# Mutating a nanobody against a nucleotidyltransferase family protein

The target is a nucleotidyltransferase family protein: MSIIAQLPLHLQLTHLRDVLSTNPTLVAVIHRAALLGLPNWYLAAGSLSQTIWNNVSGMPSDTGISDYDLVYHDASDLSYDAEDKRIQAGRALFADLGVDVEIRNQARVHLWYEQKHGVSCPPHGSTEAGIDSWISTSAMLGVRLESDGQWTVYAPRGLSDFFNMVARPNAVLGTREAYEKKARRWKRIWPKLQVEPWPASRKVSATFGLPEESASQSPVEISSQSR

The starting binder is a 119-residue nanobody: QVQLVETGGGLVQPGGSLRLSCAASGFPIIFYRMGWARQVPGKGLEWVSRIGSQDRTFYQDSVKGRFTISRDNAKSTVYLQMNSLKPEDTAVYYCAKFEGKDLGRNDLWGQGTQVTVSS

In silico complex, binder last:
Amino acid sequence: MSIIAQLPLHLQLTHLRDVLSTNPTLVAVIHRAALLGLPNWYLAAGSLSQTIWNNVSGMPSDTGISDYDLVYHDASDLSYDAEDKRIQAGRALFADLGVDVEIRNQARVHLWYEQKHGVSCPPHGSTEAGIDSWISTSAMLGVRLESDGQWTVYAPRGLSDFFNMVARPNAVLGTREAYEKKARRWKRIWPKLQVEPWPASRKVSATFGLPEESASQSPVEISSQSR
Amino acid sequence: QVQLVETGGGLVQPGGSLRLSCAASGFPIIFYRMGWARQVPGKGLEWVSRIGSQDRTFYQDSVKGRFTISRDNAKSTVYLQMNSLKPEDTAVYYCAKFEGKDLGRNDLWGQGTQVTVSS
């Protein structure tokens, strides 16, 4: 059990920024992403959890990180061309980092989700709604750099599981097979990761979306660390 | 059924060019990292090039500037244009659907196509 995982959320948030900042590529991505003018954006998902897991495990900060996911929400123009302009701007902006930064409008996810994943997806009303639908709690974390240098953090399932190296399924969208495939890859890279099984086909009121009292249900702003 | 089939290999003189093709079936390539690895005689399998789900491309240092990866999502085909070929590029080239950055057991592989660069 990590000591950070036992702290109150506001202290966990301070440690979160310190831990994520151990990955210089992650810091570069978040600072440059702020230049794109993306509505309601987060750097989110696997790059964040895997940076935390690397830190907890004493491994190099970028171990196992395949890409950086930059998500936003703009329903004003759902055309692929509108999204692609932002993708192309990001390609130029991140070109020298040597990493794949994927840019995805959460307002468009329902237009392609079934083709990729074999199940339908309702339209997302916000970036946070997109994050709330992701297949594992280990992906359900987002950070944004604000103009005043503070980070806004969205952590709908709290932070304790990240620091305890626990991954749980979120059976809102996706499939058992997709979750188990991801979990096998994670466990190979991070053997200390505790992977909870996909839920049985029927659950009694234990409920989807496992709310936690320490979880952030709204984005939470945190200060920059001292210079 | 999920399958990758490489074509376009052959014998070429140093300085020459080849274009490899990888026909994919059973999945939409637009959503996945695709790319190429090669097995050099007497050495292990090494990564060559990768194209991400949003078409960002990556190359190992020894091929940068000479090789170009691309894809045609409508034809479900990945390409590797190989220019200025050198004898050390001689290898069996495999098309792959990559799960991560590592060459791993969860990757999907084709059967390979031989490229021989020799005078």
């Amino acid at each position: 059990m990590s000591i950070i995982a036992q702290l109150p959320l506001h202290l966990q948030l301070t440690h979160l920024r310190d831990v994520l900042s151990t990955n210089p590529t992650l810091v570069a991505v978040i600072h440059r992403a702020a230049l794109l003018g993306l509505p309601n954006w987060y750097l989110a998902a696997g790059s964040l959890s895997q940076t935390i897991w690397n830190n907890v495990s004493g491994m190099p900060s970028d171990t196992g990180i395949s890409d950086y996911d930059l998500v936003y929400h703009d329903a004003s123009d759902l055309s692929y061309d509108a999204e692609d302009k932002r993708i192309q701007a990001g390609r130029a902006l991140f070109a020298d980092l040597g990493v794949d930064v994927e840019i995805r409008n959460q307002a468009r996810v329902h237009l392609w989700y079934e083709q990729k994943h074999g199940v339908s997806c309702p339209p997302h009303g916000s970036t946070e709604a997109g994050i709330d639908s992701w297949i594992s709690t280990s992906a359900m974390l987002g950070v944004r750099l604000e103009s005043d240098g503070q980070w806004t953090v969205y952590a709908p399932r709290g932070l304790s599981d990240f620091f305890n190296m626990v991954a749980r399924p979120n059976a809102v969208l996706g499939t058992r097979e997709a979750y188990e495939k991801k979990a096998r890859r994670w466990k190979r890279i991070w053997p200390k990761l505790q992977v909870e099984p996909w839920p049985a086909s029927r659950k009694v009121s234990a409920t989807f979306g496992l709310p936690e009292e320490s979880a952030s249900q709204s984005p939470v702003e945190i200060s920059s660390q001292s210079r | 059924q999920v399958q990758l089939v490489e074509t376009g290999g052959g014998l070429v003189q140093p300085g020459g060019s080849l274009r490899l093709s990888c026909a994919a079936s059973g999945f939409p390539i637009i959503f996945y990292r695709m790319g190429w690895a090669r097995q050099v005689p007497g050495k292990g399998l090494e990564w060559v090039s990768r194209i991400g789900s949003q078409d960002r491309t990556f190359y190992q240092d020894s091929v940068k500037g000479r090789f170009t990866i691309s894809r045609d999502n409508a034809k479900s085909t990945v390409y590797l244009q190989m220019n200025s070929l050198k004898p050390e590029d001689t290898a069996v080239y495999y098309c792959a659907k990559f799960e991560g950055k590592d060459l791993g057991r969860n990757d999907l592989w084709g059967q390979g196509t031989q490229v021989t660069v020799s005078s």

The site on the target includes a helical patch at W112, Q115 and K116, a strand from D100 to R104, a loop around S66, and a basic helical stretch from K181 to R188. The nanobody's CDR1 meets the first patch, CDR2 the strand, and CDR3 the loop and basic stretch. Residues are numbered sequentially along each chain, not by an antibody convention.

All structures and binding effects here are computed, and none has been tested by experiment. Each step mutates the parent, the best design so far.

## Step 1: F31R

The grip of the F31R variant is predicted to loosen sharply. In the parent, CDR1 residue F31 rests against target W112, Q115 and K116, whereas the variant cannot be placed reliably on the target. Arginine probably suits this patch poorly because it replaces an aromatic ring with a positive charge beside a lysine. F31 stays.

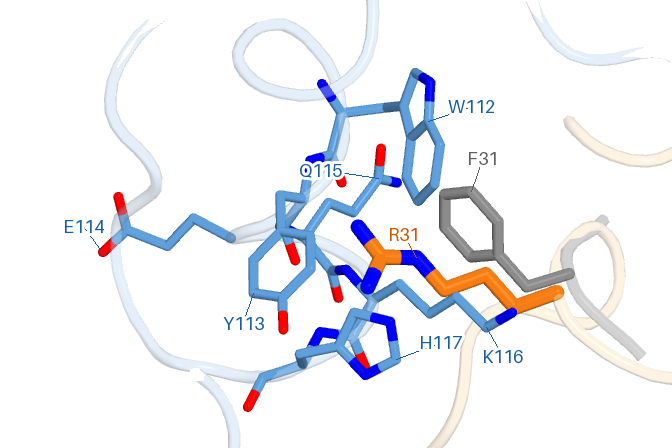
F31R laid onto the parent's pose near target W112, Q115 and K116, with the old side chain gray, the new one orange and target residues blue. The close-ups each come from a single predicted structure, whose polar contacts are dashed; the text goes by what most predictions agree on, which may be fewer bonds.

## Step 2: E99R

Our model suggests that E99R severely hinders recognition of the target. E99 in CDR3 lies against target K181 and forms a salt bridge with it. The variant has no dependable bound structure, plausibly because reversing the charge turns attraction into repulsion. The parent is unchanged.

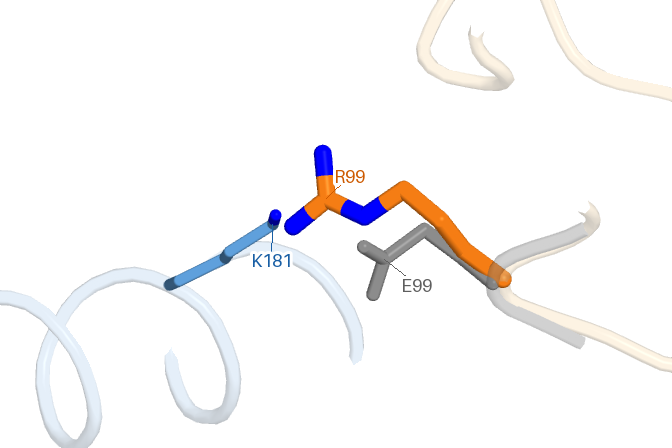
E99R laid onto the parent's pose beside target K181.

## Step 3: G104D

The predicted effect of G104D is much stronger binding. G104 in CDR3 makes no lasting target contact, but aspartate reaches target R185 and forms a salt bridge with R188. A carboxylate complements this basic helix, which likely explains the gain. Elsewhere, binder S53 gains a hydrogen bond to target R104, and binder R56 settles against target D100. This variant becomes the parent.

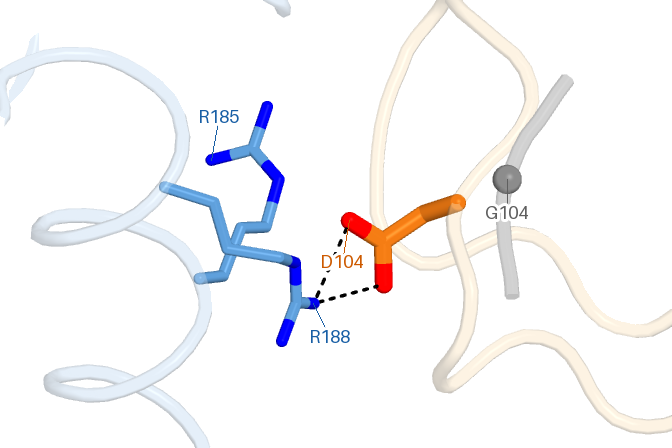
G104D with target R185 and R188.

## Step 4: R105P

The R105P variant is expected to bind more strongly than the parent. Binder R105 presses against target R188, bringing like charges together. Proline keeps the contact without the charge and may also stiffen CDR3. Although binder D104 loses its packing against target R185, R105P is carried forward.

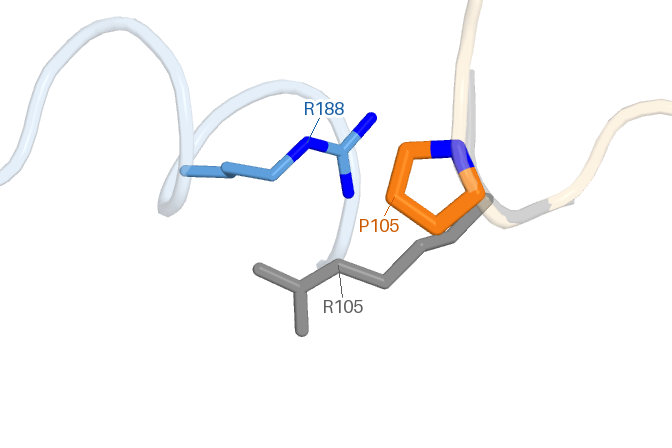
R105P beside target R188.

## Step 5: K97D

With K97D, the modeled grip loosens greatly. Binder K97, at the base of CDR3, sits near the like charge of target K181, and aspartate turns that pairing into a salt bridge. Bridges also appear from binder R33 to target E102 and from binder D107 to target K181, while binder K101 loses a backbone hydrogen bond to target S66.

These mostly favorable contacts do not explain the result. K97 may help support the loop's shape, and it is retained.

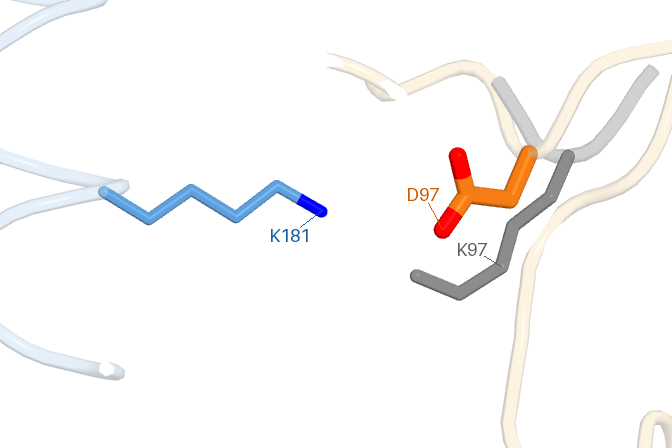
K97D beside target K181.

## Step 6: Y32A

Modeling suggests that Y32A hinders recognition. The ring of Y32 in CDR1 leans on target K116, while alanine makes no persistent contact. The loss probably reflects the missing aromatic surface against the lysine's long side chain. The parent keeps Y32.

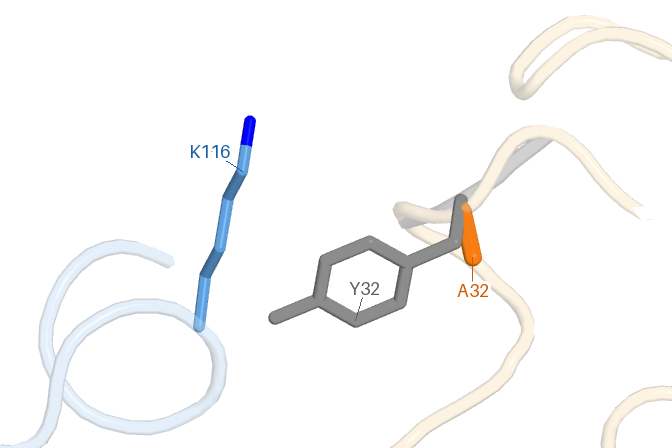
Y32A beside target K116.

## Step 7: D104W

The expected effect of D104W is far weaker binding. In the current parent, D104 forms salt bridges with target R185 and R188. Tryptophan holds no stable contact, and new packing of binder F58 against target G98 does not compensate. Since aspartate outperforms both glycine and tryptophan, charge seems to matter more than size here. D104 remains.

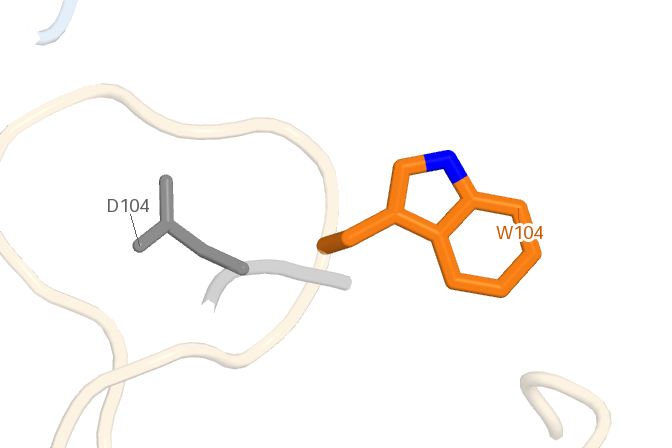
D104W with the parent laid onto the variant's pose and no target residue near enough to draw.

## Step 8: G100L

The G100L variant is predicted to bind much more weakly than the parent. G100 in CDR3 only grazes target S66 and R185, whereas leucine packs against both and against G64. Binder R33 also gains a salt bridge to target E102. However, binder R56, E99 and K101 lose their packing against target D100, K181 and S66, respectively. The added bulk appears to displace existing contacts, or the loop may need glycine's flexibility. G100 stays.

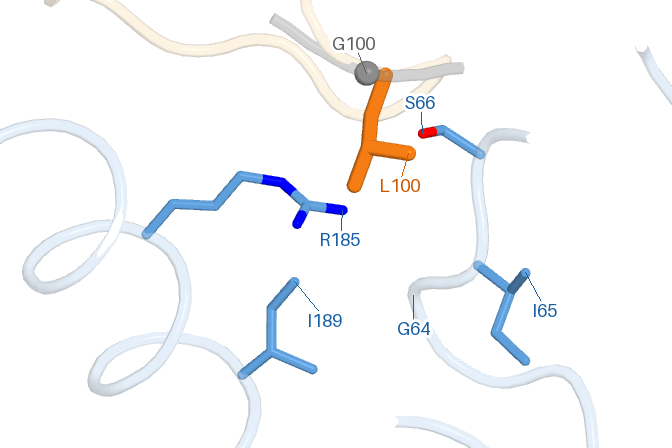
G100L among target G64, I65, S66, R185 and I189.

## Step 9: P28L and Q54I

With P28L and Q54I together, the computed grip loosens drastically. In the parent, P28 in CDR1 touches target Q115. Q54 in CDR2 fits against target I87 and E102, hydrogen bonds to the backbone of I103, and bonds through its own backbone to R91.

No trustworthy pose emerges for the variant. Isoleucine lacks glutamine's hydrogen-bonding amide, and leucine lacks proline's rigidity, so either mutation could be responsible. Neither is kept.

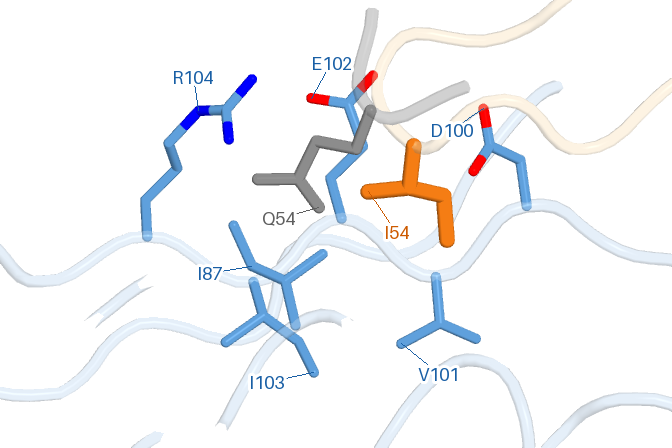
Q54I with target I87 and the strand from D100 to R104.

## Step 10: R56V and N106D

Our model suggests that R56V with N106D enhances recognition. In CDR2, valine gives up arginine's hydrogen bonds to the target backbone at A95 and V99, along with its packing on A95, but still touches D100. In CDR3, N106 only brushes target K181 and R184, whereas aspartate lies against K181 and forms salt bridges with R184 and R188. Binder F58 and D104 also gain packing against target G98 and R185, respectively.

Another acid facing the basic helix is a plausible cause, but this step cannot separate the mutations. Both enter the parent.

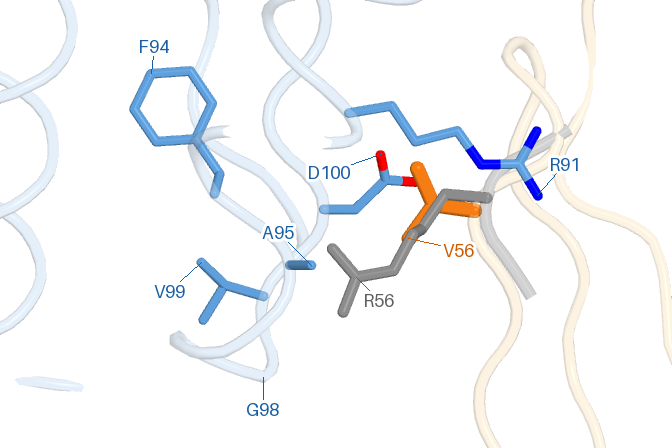
R56V near target A95, G98, V99 and D100.

## Step 11: F31Y and D106N

The predicted effect of F31Y with D106N is weaker binding. Tyrosine preserves the packing of F31 and adds a hydrogen bond to target Q115. Asparagine at binder position 106 loses the contacts with target K181, R184 and R188.

Other contacts shift. Binder D102 gains salt bridges to target R185 and R188, and binder D104 moves its packing from R185 to R188. Binder V56 and P105 lose their packing against target D100 and R188, respectively. The lost carboxylate is the likelier cause, though the pair alone cannot establish that. The parent stands.

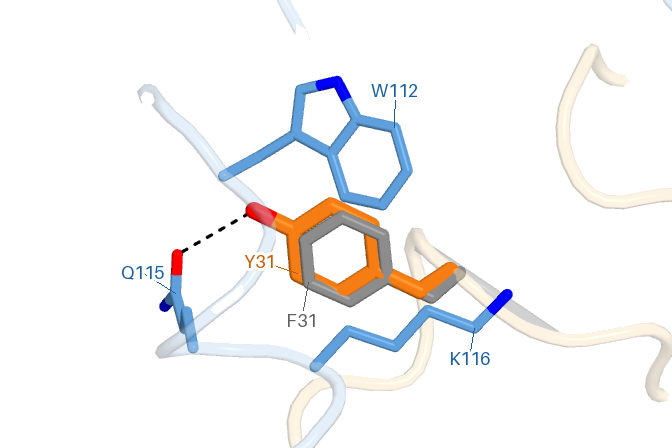
F31Y, made together with D106N, beside target W112, Q115 and K116.

## Step 12: S53T

The S53T variant is expected to bind on par with the parent. At this CDR2 position, serine and threonine both hydrogen bond to target E102 and R104, and the extra methyl group appears to be tolerated. S53 stays.

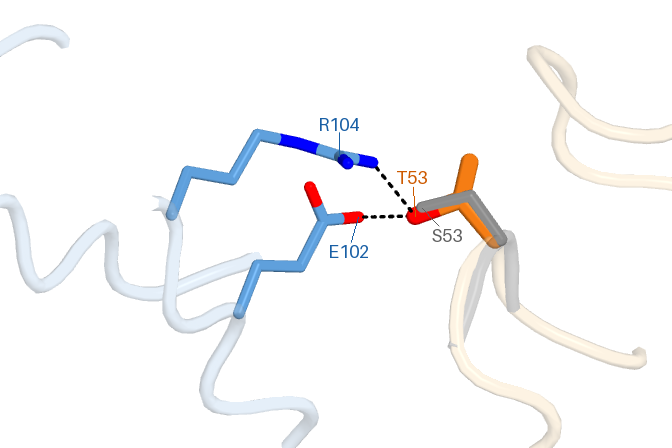
S53T with target E102 and R104.

## Step 13: F31Y

With F31Y alone, the predicted grip neither tightens nor loosens appreciably. Either ring sits against target W112, Q115 and K116, and tyrosine's hydrogen bond to Q115 brings no evident benefit. This points to D106N as the source of the loss in step 11 and supports the value of D106. The parent keeps F31.

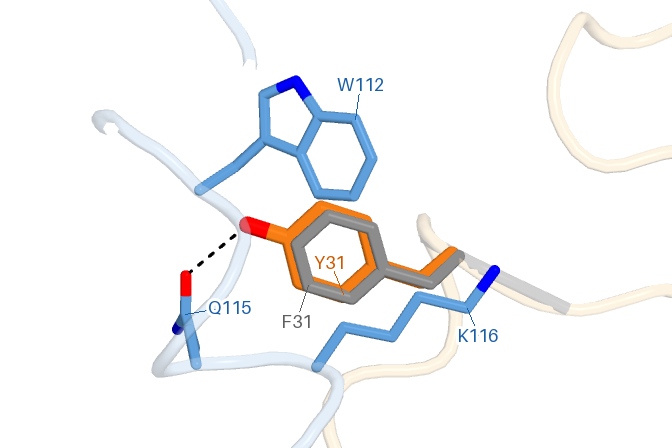
F31Y with target W112, Q115 and K116.

## Step 14: D55E

Our model suggests that D55E leaves recognition essentially unaffected. This CDR2 residue hydrogen bonds to target R91 through its backbone in both designs, so a longer acidic side chain probably matters little. D55 is retained.

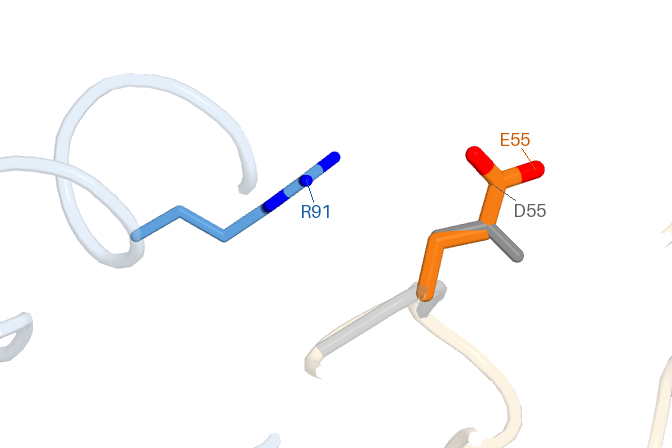
D55E beside target R91.

## The final design

The best design is the variant from step 10, which carries R56V, G104D, R105P and N106D and is predicted to bind far more strongly than the start.

Its sequence is: QVQLVETGGGLVQPGGSLRLSCAASGFPIIFYRMGWARQVPGKGLEWVSRIGSQDVTFYQDSVKGRFTISRDNAKSTVYLQMNSLKPEDTAVYYCAKFEGKDLDPDDLWGQGTQVTVSS

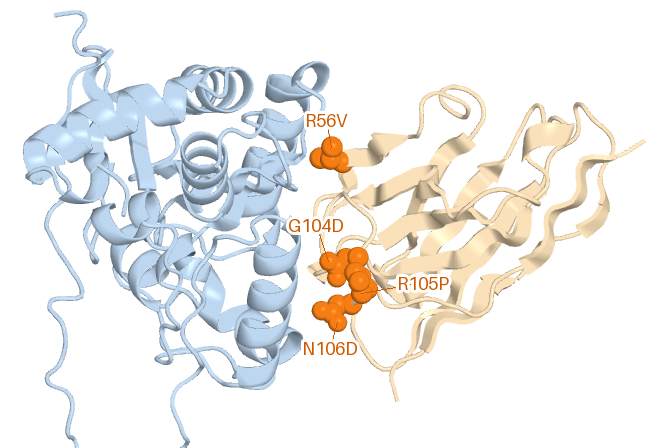
The final complex, with the target pale blue, the binder pale orange and the side chains that differ from the start as orange spheres.

## What the target wants from a binder

The predictions favor acidic CDR3 side chains facing the target's basic helix: E99 against target K181, D104 against R185 and R188, and D106 against R184 and R188. They also prefer proline to arginine at binder position 105. The charge rule has limits, since binder position 97 fares much better with lysine than with aspartate.

In CDR1, the models favor aromatic rings against the target patch from W112 to K116, with phenylalanine or tyrosine at 31 and tyrosine at 32. In CDR2, they accept serine or threonine at 53 and either acid at 55. Binder V56 is compatible with the best design, although its own contribution is unresolved.

The predictions argue against arginine at binder positions 31 and 99, alanine at 32, bulky residues in place of G100 or D104, and P28L combined with Q54I. A new contact is best judged by what happens to the rest of the interface.